The target is mouse Resistin-like alpha: DETIEIIVENKVKELLANPANYPSTVTKTLSCTSVKTMNRWASCPAGMTATGCACGFACGSWEIQSGDTCNCLCLLVDWTTARCCQLS

The starting antibody Fv, with its heavy (HC) and light (LC) chains each numbered sequentially: VH: QVQLVQSGAEVKKPGASVKVSCKASGYTFTDDAIHWVRQAPGQGLEWMGYIYPEKGITKYNEKFKGKATMTSDTSASTAYMELSSLRSDDTAVYYCARTKYEEPKIDYWGQGTTVTVSS VL: DIVMTQSPSTLSASVGDRVTITCKASQSISKSLAWYQQKPGKAPKLLISDATNLQSGVPSRFSGSGSGTEFTLTISSLQPDDFATYFCQQSGGGTVTFGQGTKLEIK

A model of the two together, with the target as the first chain:
């Protein structure tokens, strides 16, 4: 009884002390960049997601299409910026 | 119903000035932009600029800077466009037209004001 | 300055014909293009915004296509009411420029 408990405890310690018994952890890094165009549309580079948009002309009306493209909905917008991010 | 009603036809001599009005109804005047567009006889459309009354913003086509002055009177829901130092080649129909703030289009137009400059 | 060039300048066609009018921009304007119809003595009428969006009350025989620098307006089956002058209009970059116009005449 005490012997079985010691064996199990030692085996658990042995397994926890070995990094090979842990699942591989892939550390993902959030990388972000901004893409600015001088029109109503700004698209993120391939593999990146638009996480937000900024519009000139104080335009507060915008949308994200296909997850990667900002569209500022005011006709008189003179620039659009997409905030693009990816986990890698 | 959105309406833009412009002032009547004008006949002017070279060197004079003219002020065209555009009275808006059926929407909130201050929220939207008013464009001015001219069309000389037999010619195409030429954008002159816009005024955005709420933001106090005007933008002019470079061709018309110093020639055109766009203003508005919010209490009268009226936009104005003044042309100075008129020449015979300023003879044209002048339109006002609206862009709703959040829409990417110029959707309603006034009936046009004919300005004739002749000696 | 973005220059908008329409072709053809004049187009003759018959009722029932399919016609296409082309508008080219001197630099990319993405989809910031509109089409207008104008009849003599009247203000322009908006047909299509953002290259492809048909305006309410405009017949479905009108359609637009294109992105970037080349755009088309198509009328699938001409009606008598469609004989007019057509303009494209860009708004990319906070300014507005019209094409020179295309006059659509009865053949």
């Amino acid at each position: 009884d005490e012997t079985i408990e010691i064996i199990v405890e030692n085996k658990v310690k042995e397994l926890l002390a070995n990094p090979a018994n842990y699942p591989s952890t892939v550390t993902k890094t959030l990388s972000c960049t901004s893409v600015k165009t001088m029109n109503r549309w700004a698209s993120c580079p391939a593999g990146m997601t638009a996480t937000g948009c900024a519009c000139g002309f104080a335009c507060g009306s915008w949308e994200i299409q296909s997850g990667d493209t900002c569209n500022c909905l005011c006709l008189l917008v003179d620039w659009t910026t997409a905030r693009c991010c990816q986990l890698s | 119903q959105v309406q833009l009603v412009q002032s009547g036809a004008e006949v002017k001599k070279p060197g004079a000035s003219v002020k065209v009005s555009c009275k808006a109804s059926g929407y909130t005047f201050t929220d939207d932009a008013i464009h001015w567009v001219r069309q000389a006889p037999g010619q195409g459309l030429e954008w002159m600029g816009y005024i955005y009354p709420e933001k106090g913003i005007t933008k002019y086509n470079e061709k018309f800077k110093g020639k055109a002055t766009m203003t508005s009177d919010t209490s009268a829901s009226t936009a104005y466009m003044e042309l100075s130092s008129l020449r015979s080649d300023d003879t044209a129909v002048y339109y006002c037209a609206r862009t709703k703030y959040e829409e990417p289009k110029i959707d309603y137009w006034g009936q046009g004001t004919t300005v004739t400059v002749s000696s | 300055d973005i220059v908008m060039t329409q072709s053809p300048s004049t187009l003759s066609a018959s009722v029932g014909d399919r016609v296409t009018i082309t508008c080219k921009a001197s630099q990319s304007i993405s989809k910031s293009l509109a089409w207008y119809q104008q009849k003599p003595g009247k203000a322009p009428k908006l047909l299509i915004s953002d290259a492809t969006n048909l305006q309410s009350g405009v017949p479905s025989r009108f359609s637009g296509s294109g992105s970037g620098t080349e755009f088309t307006l198509t009328i699938s089956s001409l009606q008598p009411d469609d004989f007019a002058t057509y303009f494209c209009q860009q708004s990319g970059g906070g300014t507005v420029t019209f094409g020179q116009g295309t006059k659509l005449e009865i053949k």

All structures here are predicted, and the effect of each edit is inferred from the computed interface rather than measured.

## Candidate 1: serine to histidine

What does LC S28H do in CDR-L1? The calculation sees little difference. LC Ser28 only grazes target Asn39, while the histidine rests against target Trp41 and makes a backbone hydrogen bond to it. Added contact brings no clear benefit, so the starting design remains the running best.

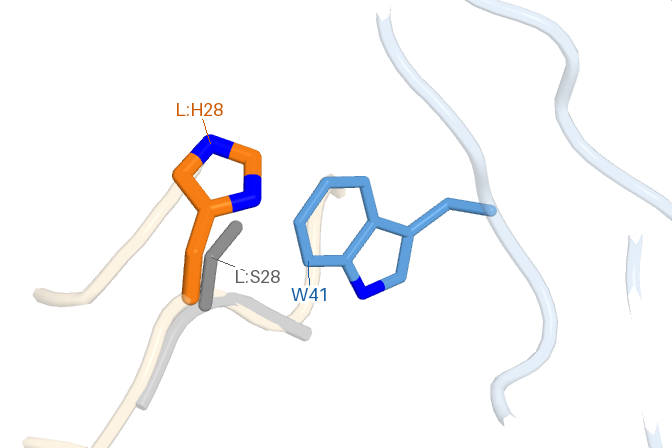
LC S28H beside target Trp41, with the old binder laid onto the new pose, the old side chain gray, the new one orange and the target blue. These views use one predicted model apiece and draw its polar contacts as dashes; some don't hold up in repeat predictions, and the text doesn't count them.

## Candidate 2: a larger ring in CDR-H3

How does HC Y101W fare? It comes out about even and is not kept. HC Tyr101 hydrogen-bonds to the backbone of target Ala58, and tryptophan gives that up to lie against target Cys74, perhaps a fair trade.

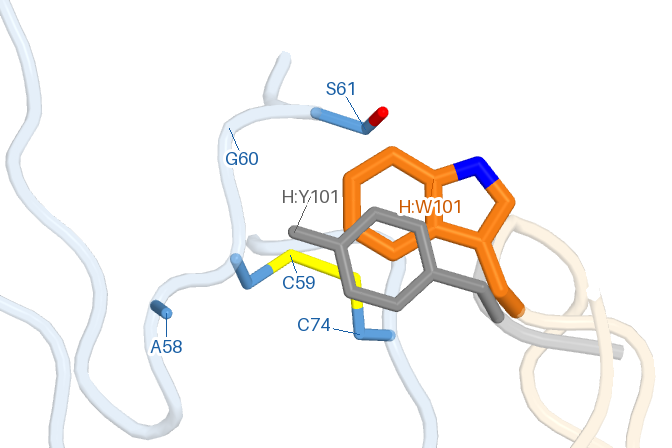
HC Y101W near target Ala58, Ser61 and Cys74.

## Candidate 3: a methionine and two arginines

What about HC Y50M + HC Y101R + LC S30R? The combination is expected to help, and becomes the running best.

In CDR-H2, flexible HC Met50 keeps tyrosine's hydrophobic contacts with target Phe57 and Leu76. HC Arg101 preserves the bond to the target's Ala58 backbone. LC Arg30 stays against target Trp41, as serine did, but is long enough to hydrogen-bond to Gln65 too. Elsewhere, LC Gly92 gains a backbone bond with target Arg40, while LC Gly94 loses its bond with target Val77. No single edit can take the credit.

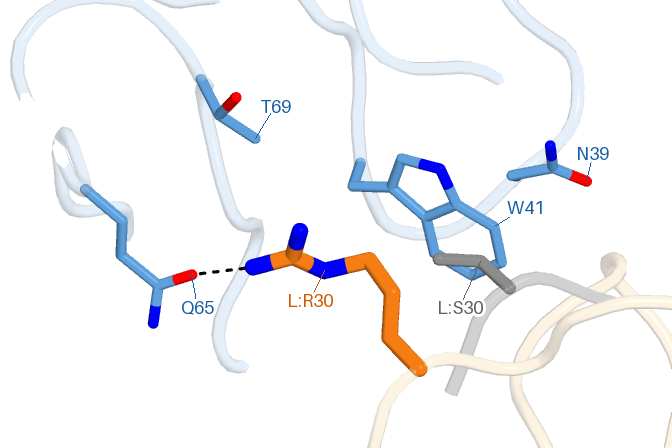
LC S30R among target Asn39, Trp41, Gln65 and Thr69.

## Candidate 4: serine to alanine

What happens when LC S32A removes a hydroxyl from CDR-L1? The calculation disfavors it. LC Ser32 hydrogen-bonds to target Arg40, which alanine hardly reaches. That lost bond is a likely cause, though packing around target Phe57 also thins.

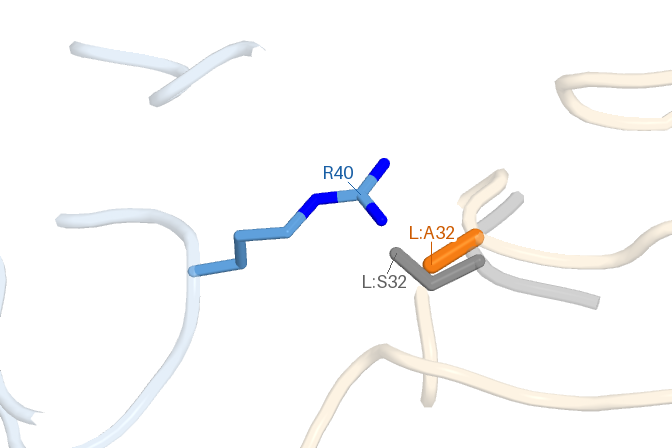
LC S32A beside target Arg40.

## Candidate 5: proline to tyrosine

How does CDR-H3 respond to HC P104Y? This edit is expected to hurt badly. HC Pro104 sits against target Arg40, and with tyrosine the antibody cannot be placed reliably. Proline restrains a loop's backbone, but there are no trustworthy new contacts to explain the drop.

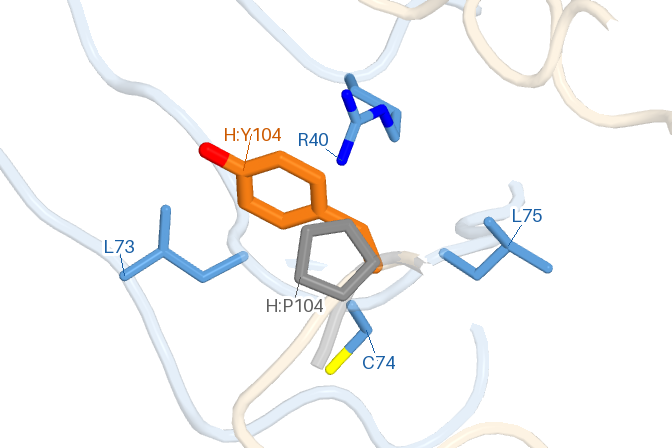
HC P104Y with target Arg40, Leu73, Cys74 and Leu75.

## Candidate 6: proline to aspartate

And HC P104D, at the same spot? It is strongly disfavored too. An acid might seem a natural partner for target Arg40, yet replacing the proline that touches it leaves no dependable arrangement of the complex.

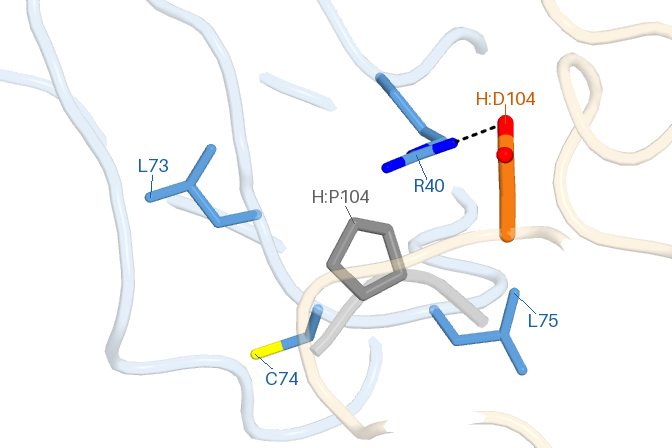
HC P104D with target Arg40, Leu73, Cys74 and Leu75.

## Candidate 7: an acid in CDR-L1

What if the aspartate comes from the other chain, as LC S32D? Here it is expected to hurt. Serine's hydrogen bond to target Arg40 gives way to an uncertain pose. Taken with the alanine result, this suggests a preference for a small, neutral hydroxyl.

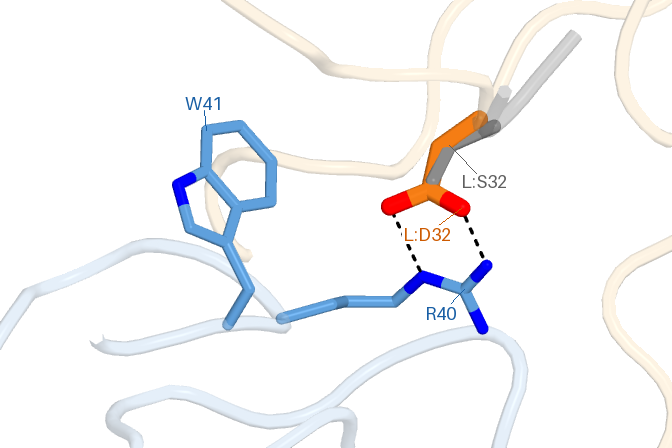
LC S32D near target Arg40 and Trp41.

## Candidate 8: histidine and arginine

Where does HC P104H + LC G94R land? Roughly level with the running best, so neither edit is kept.

HC His104 retains proline's contact with target Arg40, adds packing against Leu73 and Leu75, and hydrogen-bonds to Arg40 and the Leu73 backbone. In CDR-L3, where glycine made only glancing contact, LC Arg94 forms a backbone bond with target Val77 and a salt bridge with Asp78. However, LC Asp50 loses its salt bridge to target Arg40. The contacts do not settle why the gains come to so little.

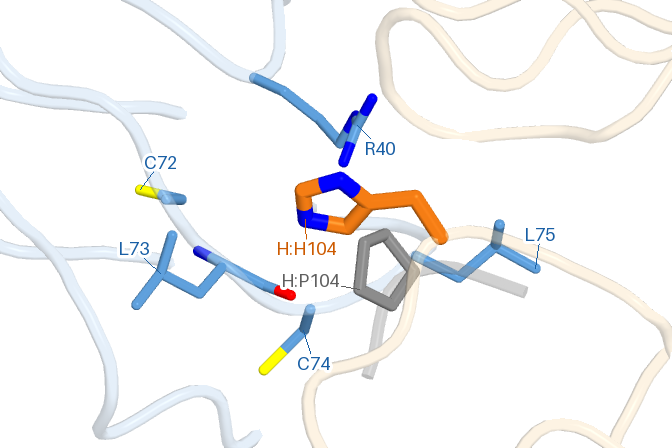
HC P104H with target Arg40 and Cys72 through Leu75.

## Candidate 9: asparagine and alanine

What comes of HC T99N + LC G92A? The calculation favors the pair, and both edits join the running best.

In CDR-H3, HC Asn99 leans on target Leu75 much as threonine did. In CDR-L3, LC Ala92 meets target Trp41, although glycine's backbone bond with target Arg40 is absent from this model. Nearby, LC Ser91 gains a hydrogen bond to that arginine. A methyl group against an aromatic ring is a plausible gain, but neither edit is tested alone.

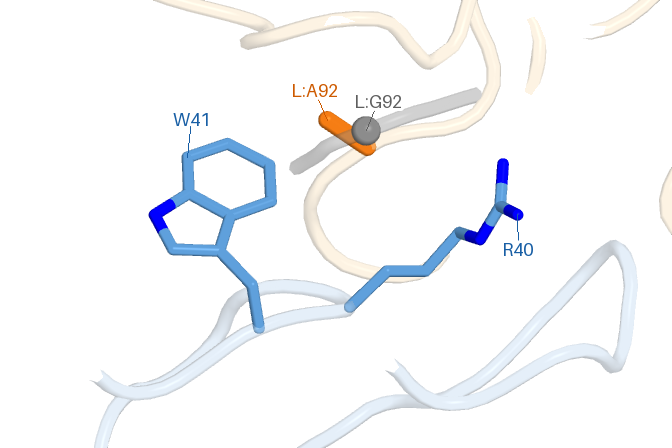
LC G92A beside target Arg40 and Trp41.

## Candidate 10: proline to arginine

How does HC P104R compare? It is disfavored. The proline now rests on target Leu73. Arginine keeps that contact and hydrogen-bonds to the target backbone at Cys72 and Leu73, but brings its positive charge close to target Arg40. Repulsion may contribute, though charge cannot be the whole story at a position where aspartate and tyrosine also fare poorly.

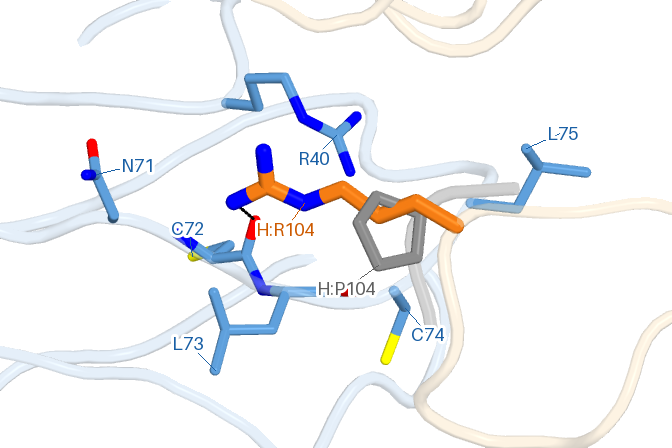
HC P104R with target Arg40 and Asn71 through Leu75.

## Candidate 11: asparagine and tryptophan

What is the effect of HC K59N + LC S32W? Together they are expected to hurt a great deal. Beforehand, HC Lys59 in CDR-H2 lies against target Phe57 and LC Ser32 bonds to target Arg40. Afterward, no convincing pose emerges. Crowding by tryptophan would fit the earlier LC 32 results, but the heavy chain edit may share the blame.

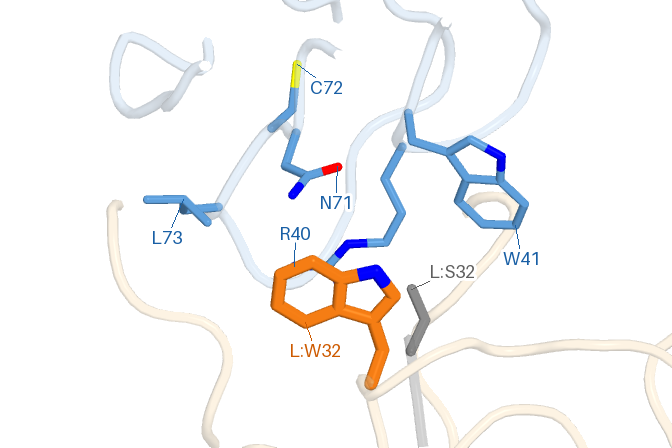
LC S32W near target Arg40, Trp41 and Asn71 through Leu73.

## Candidate 12: two branched side chains

What does HC E102T + HC P104I do to CDR-H3? The calculation is largely indifferent, and the running best stands. HC Glu102 touches target Gly60, Ser61 and Cys74, while the shorter threonine scarcely reaches the surface. HC Ile104 extends proline's contact with target Leu73 to Arg40 and Leu75. The loss and gain may cancel, or both may be minor.

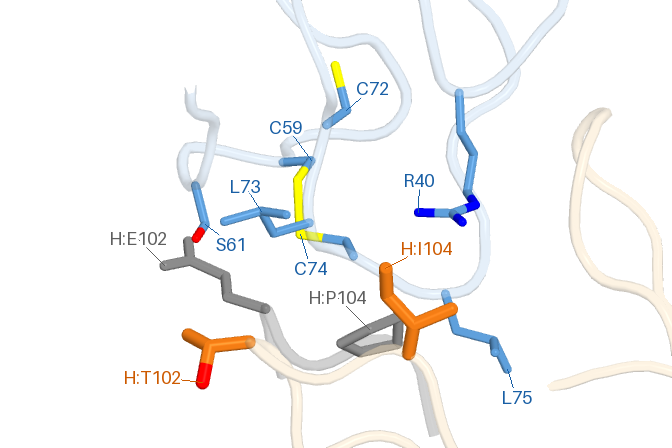
HC E102T + HC P104I with target Arg40, Ser61, Leu73, Cys74 and Leu75.

## Candidate 13: a shorter acid

What about HC E102D alone? No real change is expected, and glutamate stays. Aspartate still meets target Ser61 and Cys74 but drops the hydrogen bond to the Gly60 backbone, suggesting that this bond matters little.

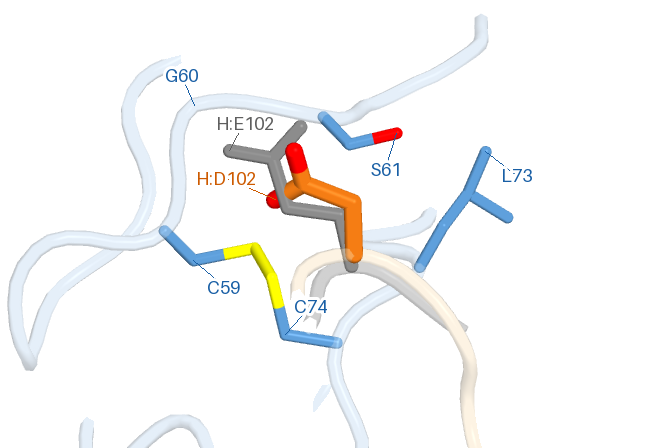
HC E102D near target Gly60, Ser61 and Cys74.

## Candidate 14: moving a methyl branch

How does HC I57L fare in CDR-H2? It is expected to help, and is carried into the running best. Both isomers sit against target Phe57, and leucine's shape may suit the ring better. The effect could also be indirect, since HC Lys59 gains a salt bridge with target Asp78. The bridge from LC Asp50 to target Arg40 disappears, so it seems dispensable.

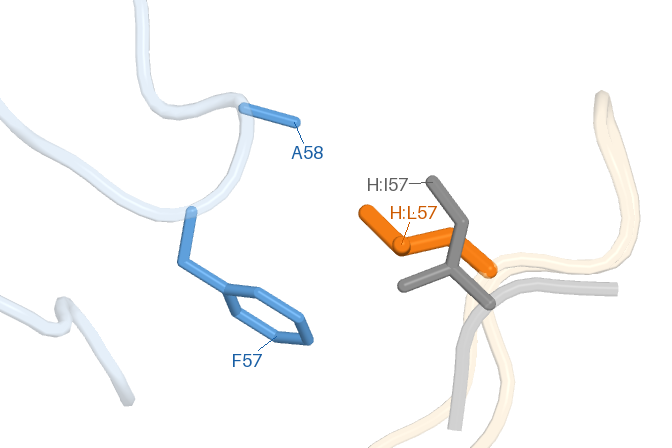
HC I57L beside target Phe57 and Ala58.

## Candidate 15: valine, phenylalanine and histidine

What follows from HC M50V + HC R101F + LC A92H? The calculation disfavors the set.

HC Val50 touches target Leu76, where methionine touched Phe57. HC Phe101 lies against target Ala58, Cys59 and Cys74, but its ring cannot supply arginine's hydrogen bond. LC His92 meets target Asn39, giving up alanine's contact with Trp41 and the backbone bond with Arg40 that the running best has regained. Any of these exchanges could be responsible.

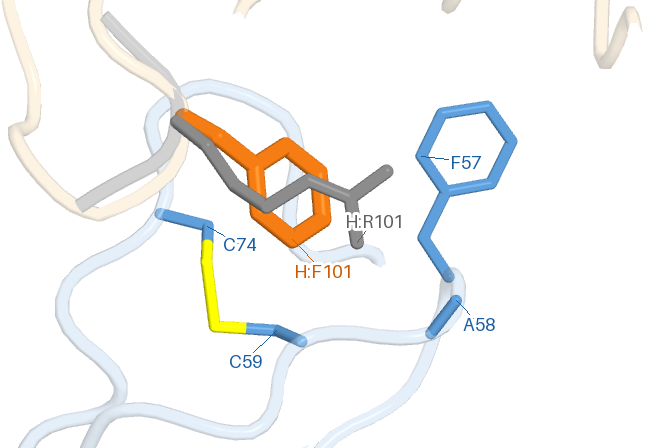
HC R101F with target Phe57, Ala58, Cys59 and Cys74.

## Candidate 16: hydrophobic light chain edits

Where does LC R30W + LC Q89F + LC G93L lead? It is heavily disfavored.

LC Trp30 covers target Asn39 and Trp41 but loses arginine's bond to Gln65. In CDR-L3, LC Phe89 and LC Leu93 turn faint contacts into packing against target Leu75 and Met38, respectively. Meanwhile, target Arg40 loses its hydrogen bonds with LC Ser32 and LC Ala92. The added bulk may displace polar contacts that are worth more.

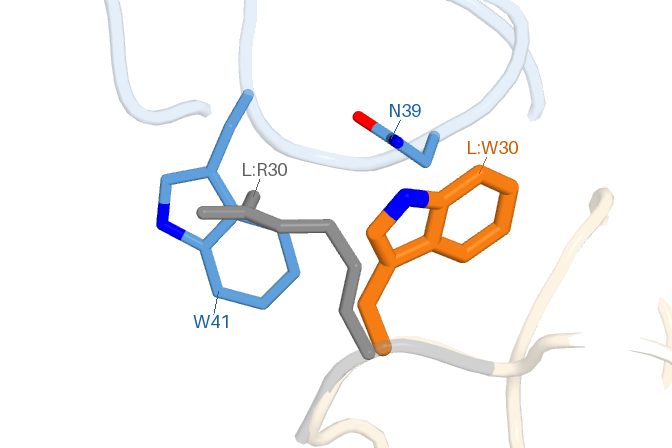
LC R30W near target Asn39 and Trp41, with the old binder laid onto the new pose.

## Candidate 17: serine, tryptophan and arginine

How about LC R30S + LC A92W + LC G94R? These edits are expected to hurt considerably.

LC Ser30 still touches target Trp41 but no longer bonds to Gln65. LC Trp92 lies against target Asn39 and Trp41 without alanine's backbone bond to Arg40, and LC Ser32 loses its bond to that arginine too. Replacing a glycine that hardly made contact, LC Arg94 again pairs with target Asp78, apparently without making up the difference.

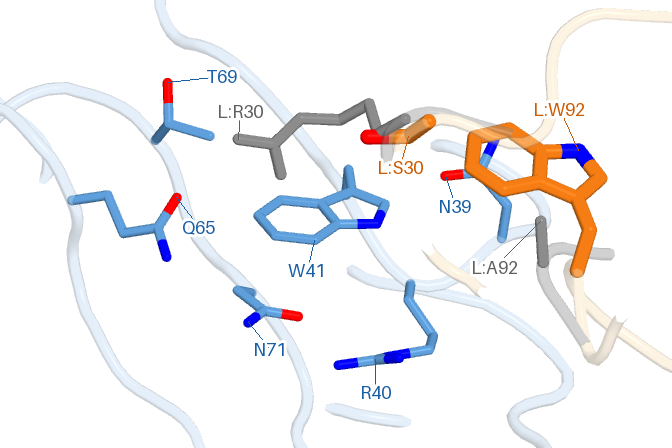
LC R30S + LC A92W with target Asn39, Arg40, Trp41 and Gln65.

## Candidate 18: two tryptophans

What does HC K59W + HC N99W bring? The calculation strongly disfavors it. In the running best, HC Lys59 both touches target Phe57 and pairs with Asp78, while HC Asn99 meets target Leu75. Tryptophan cannot form the salt bridge and may be too large at either site, but the new pose is too uncertain to tell.

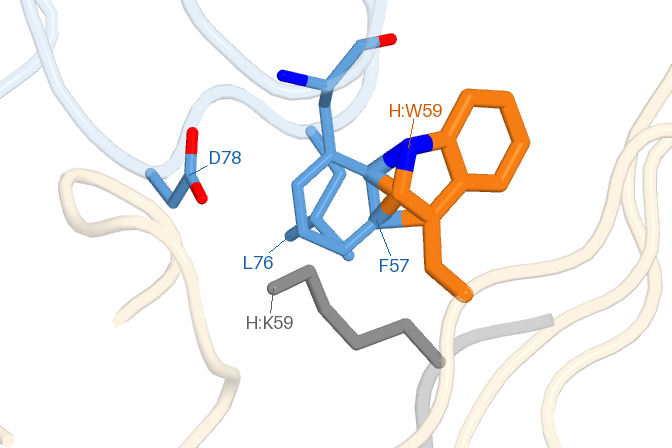
HC K59W near target Phe57, Leu76 and Asp78.

## What the predictions favor

The overall best is candidate 14: VH: QVQLVQSGAEVKKPGASVKVSCKASGYTFTDDAIHWVRQAPGQGLEWMGMIYPEKGLTKYNEKFKGKATMTSDTSASTAYMELSSLRSDDTAVYYCARNKREEPKIDYWGQGTTVTVSS VL: DIVMTQSPSTLSASVGDRVTITCKASQSIRKSLAWYQQKPGKAPKLLISDATNLQSGVPSRFSGSGSGTEFTLTISSLQPDDFATYFCQQSAGGTVTFGQGTKLEIK

It carries HC Y50M + HC I57L + HC T99N + HC Y101R + LC S30R + LC G92A. The calculation favors it over the start by a wide margin, with moderate confidence in the predicted interface.

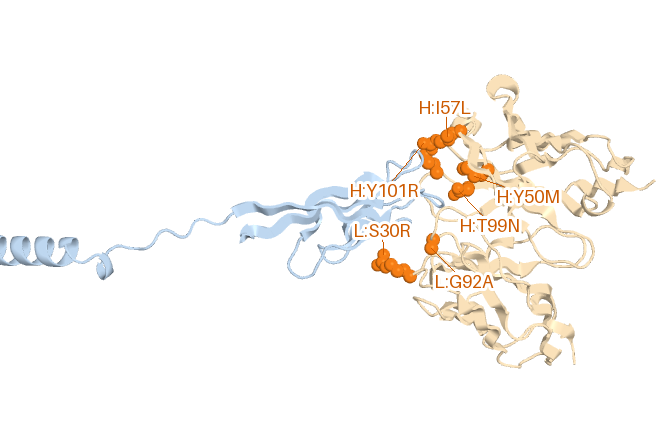
The whole final complex, with the target pale blue, the binder pale orange and side chains that differ from the start as orange spheres.

The predictions favor close packing over the target's hydrophobic Phe57, Leu75 and Leu76. HC Met50, Tyr52, Leu57 and Lys59 gather around target Phe57, with the lysine also pairing with target Asp78. That leucine is the only edit favored in isolation. HC Asn99, HC Ile106 and LC Ser91 cover target Leu75, while HC Trp47 and LC Val96 cover target Leu76.

Around target Arg40 and Trp41, they favor small residues that preserve hydrogen bonds: serine at LC 32 and, less certainly, alanine at LC 92. Long hydrogen-bond donors appear to suit LC 30 and HC 101, reaching target Gln65 and the Ala58 backbone, though both arginines arrive as part of a group.

HC 102 tolerates a shorter side chain. Proline is the safest choice at HC 104, where tyrosine, aspartate and arginine are disfavored, and histidine and isoleucine only break even in paired edits. The predictions argue against placing aspartate beside target Arg40 on charge alone, and against bulky light chain combinations that add packing at the expense of hydrogen bonds to target Arg40 and Gln65.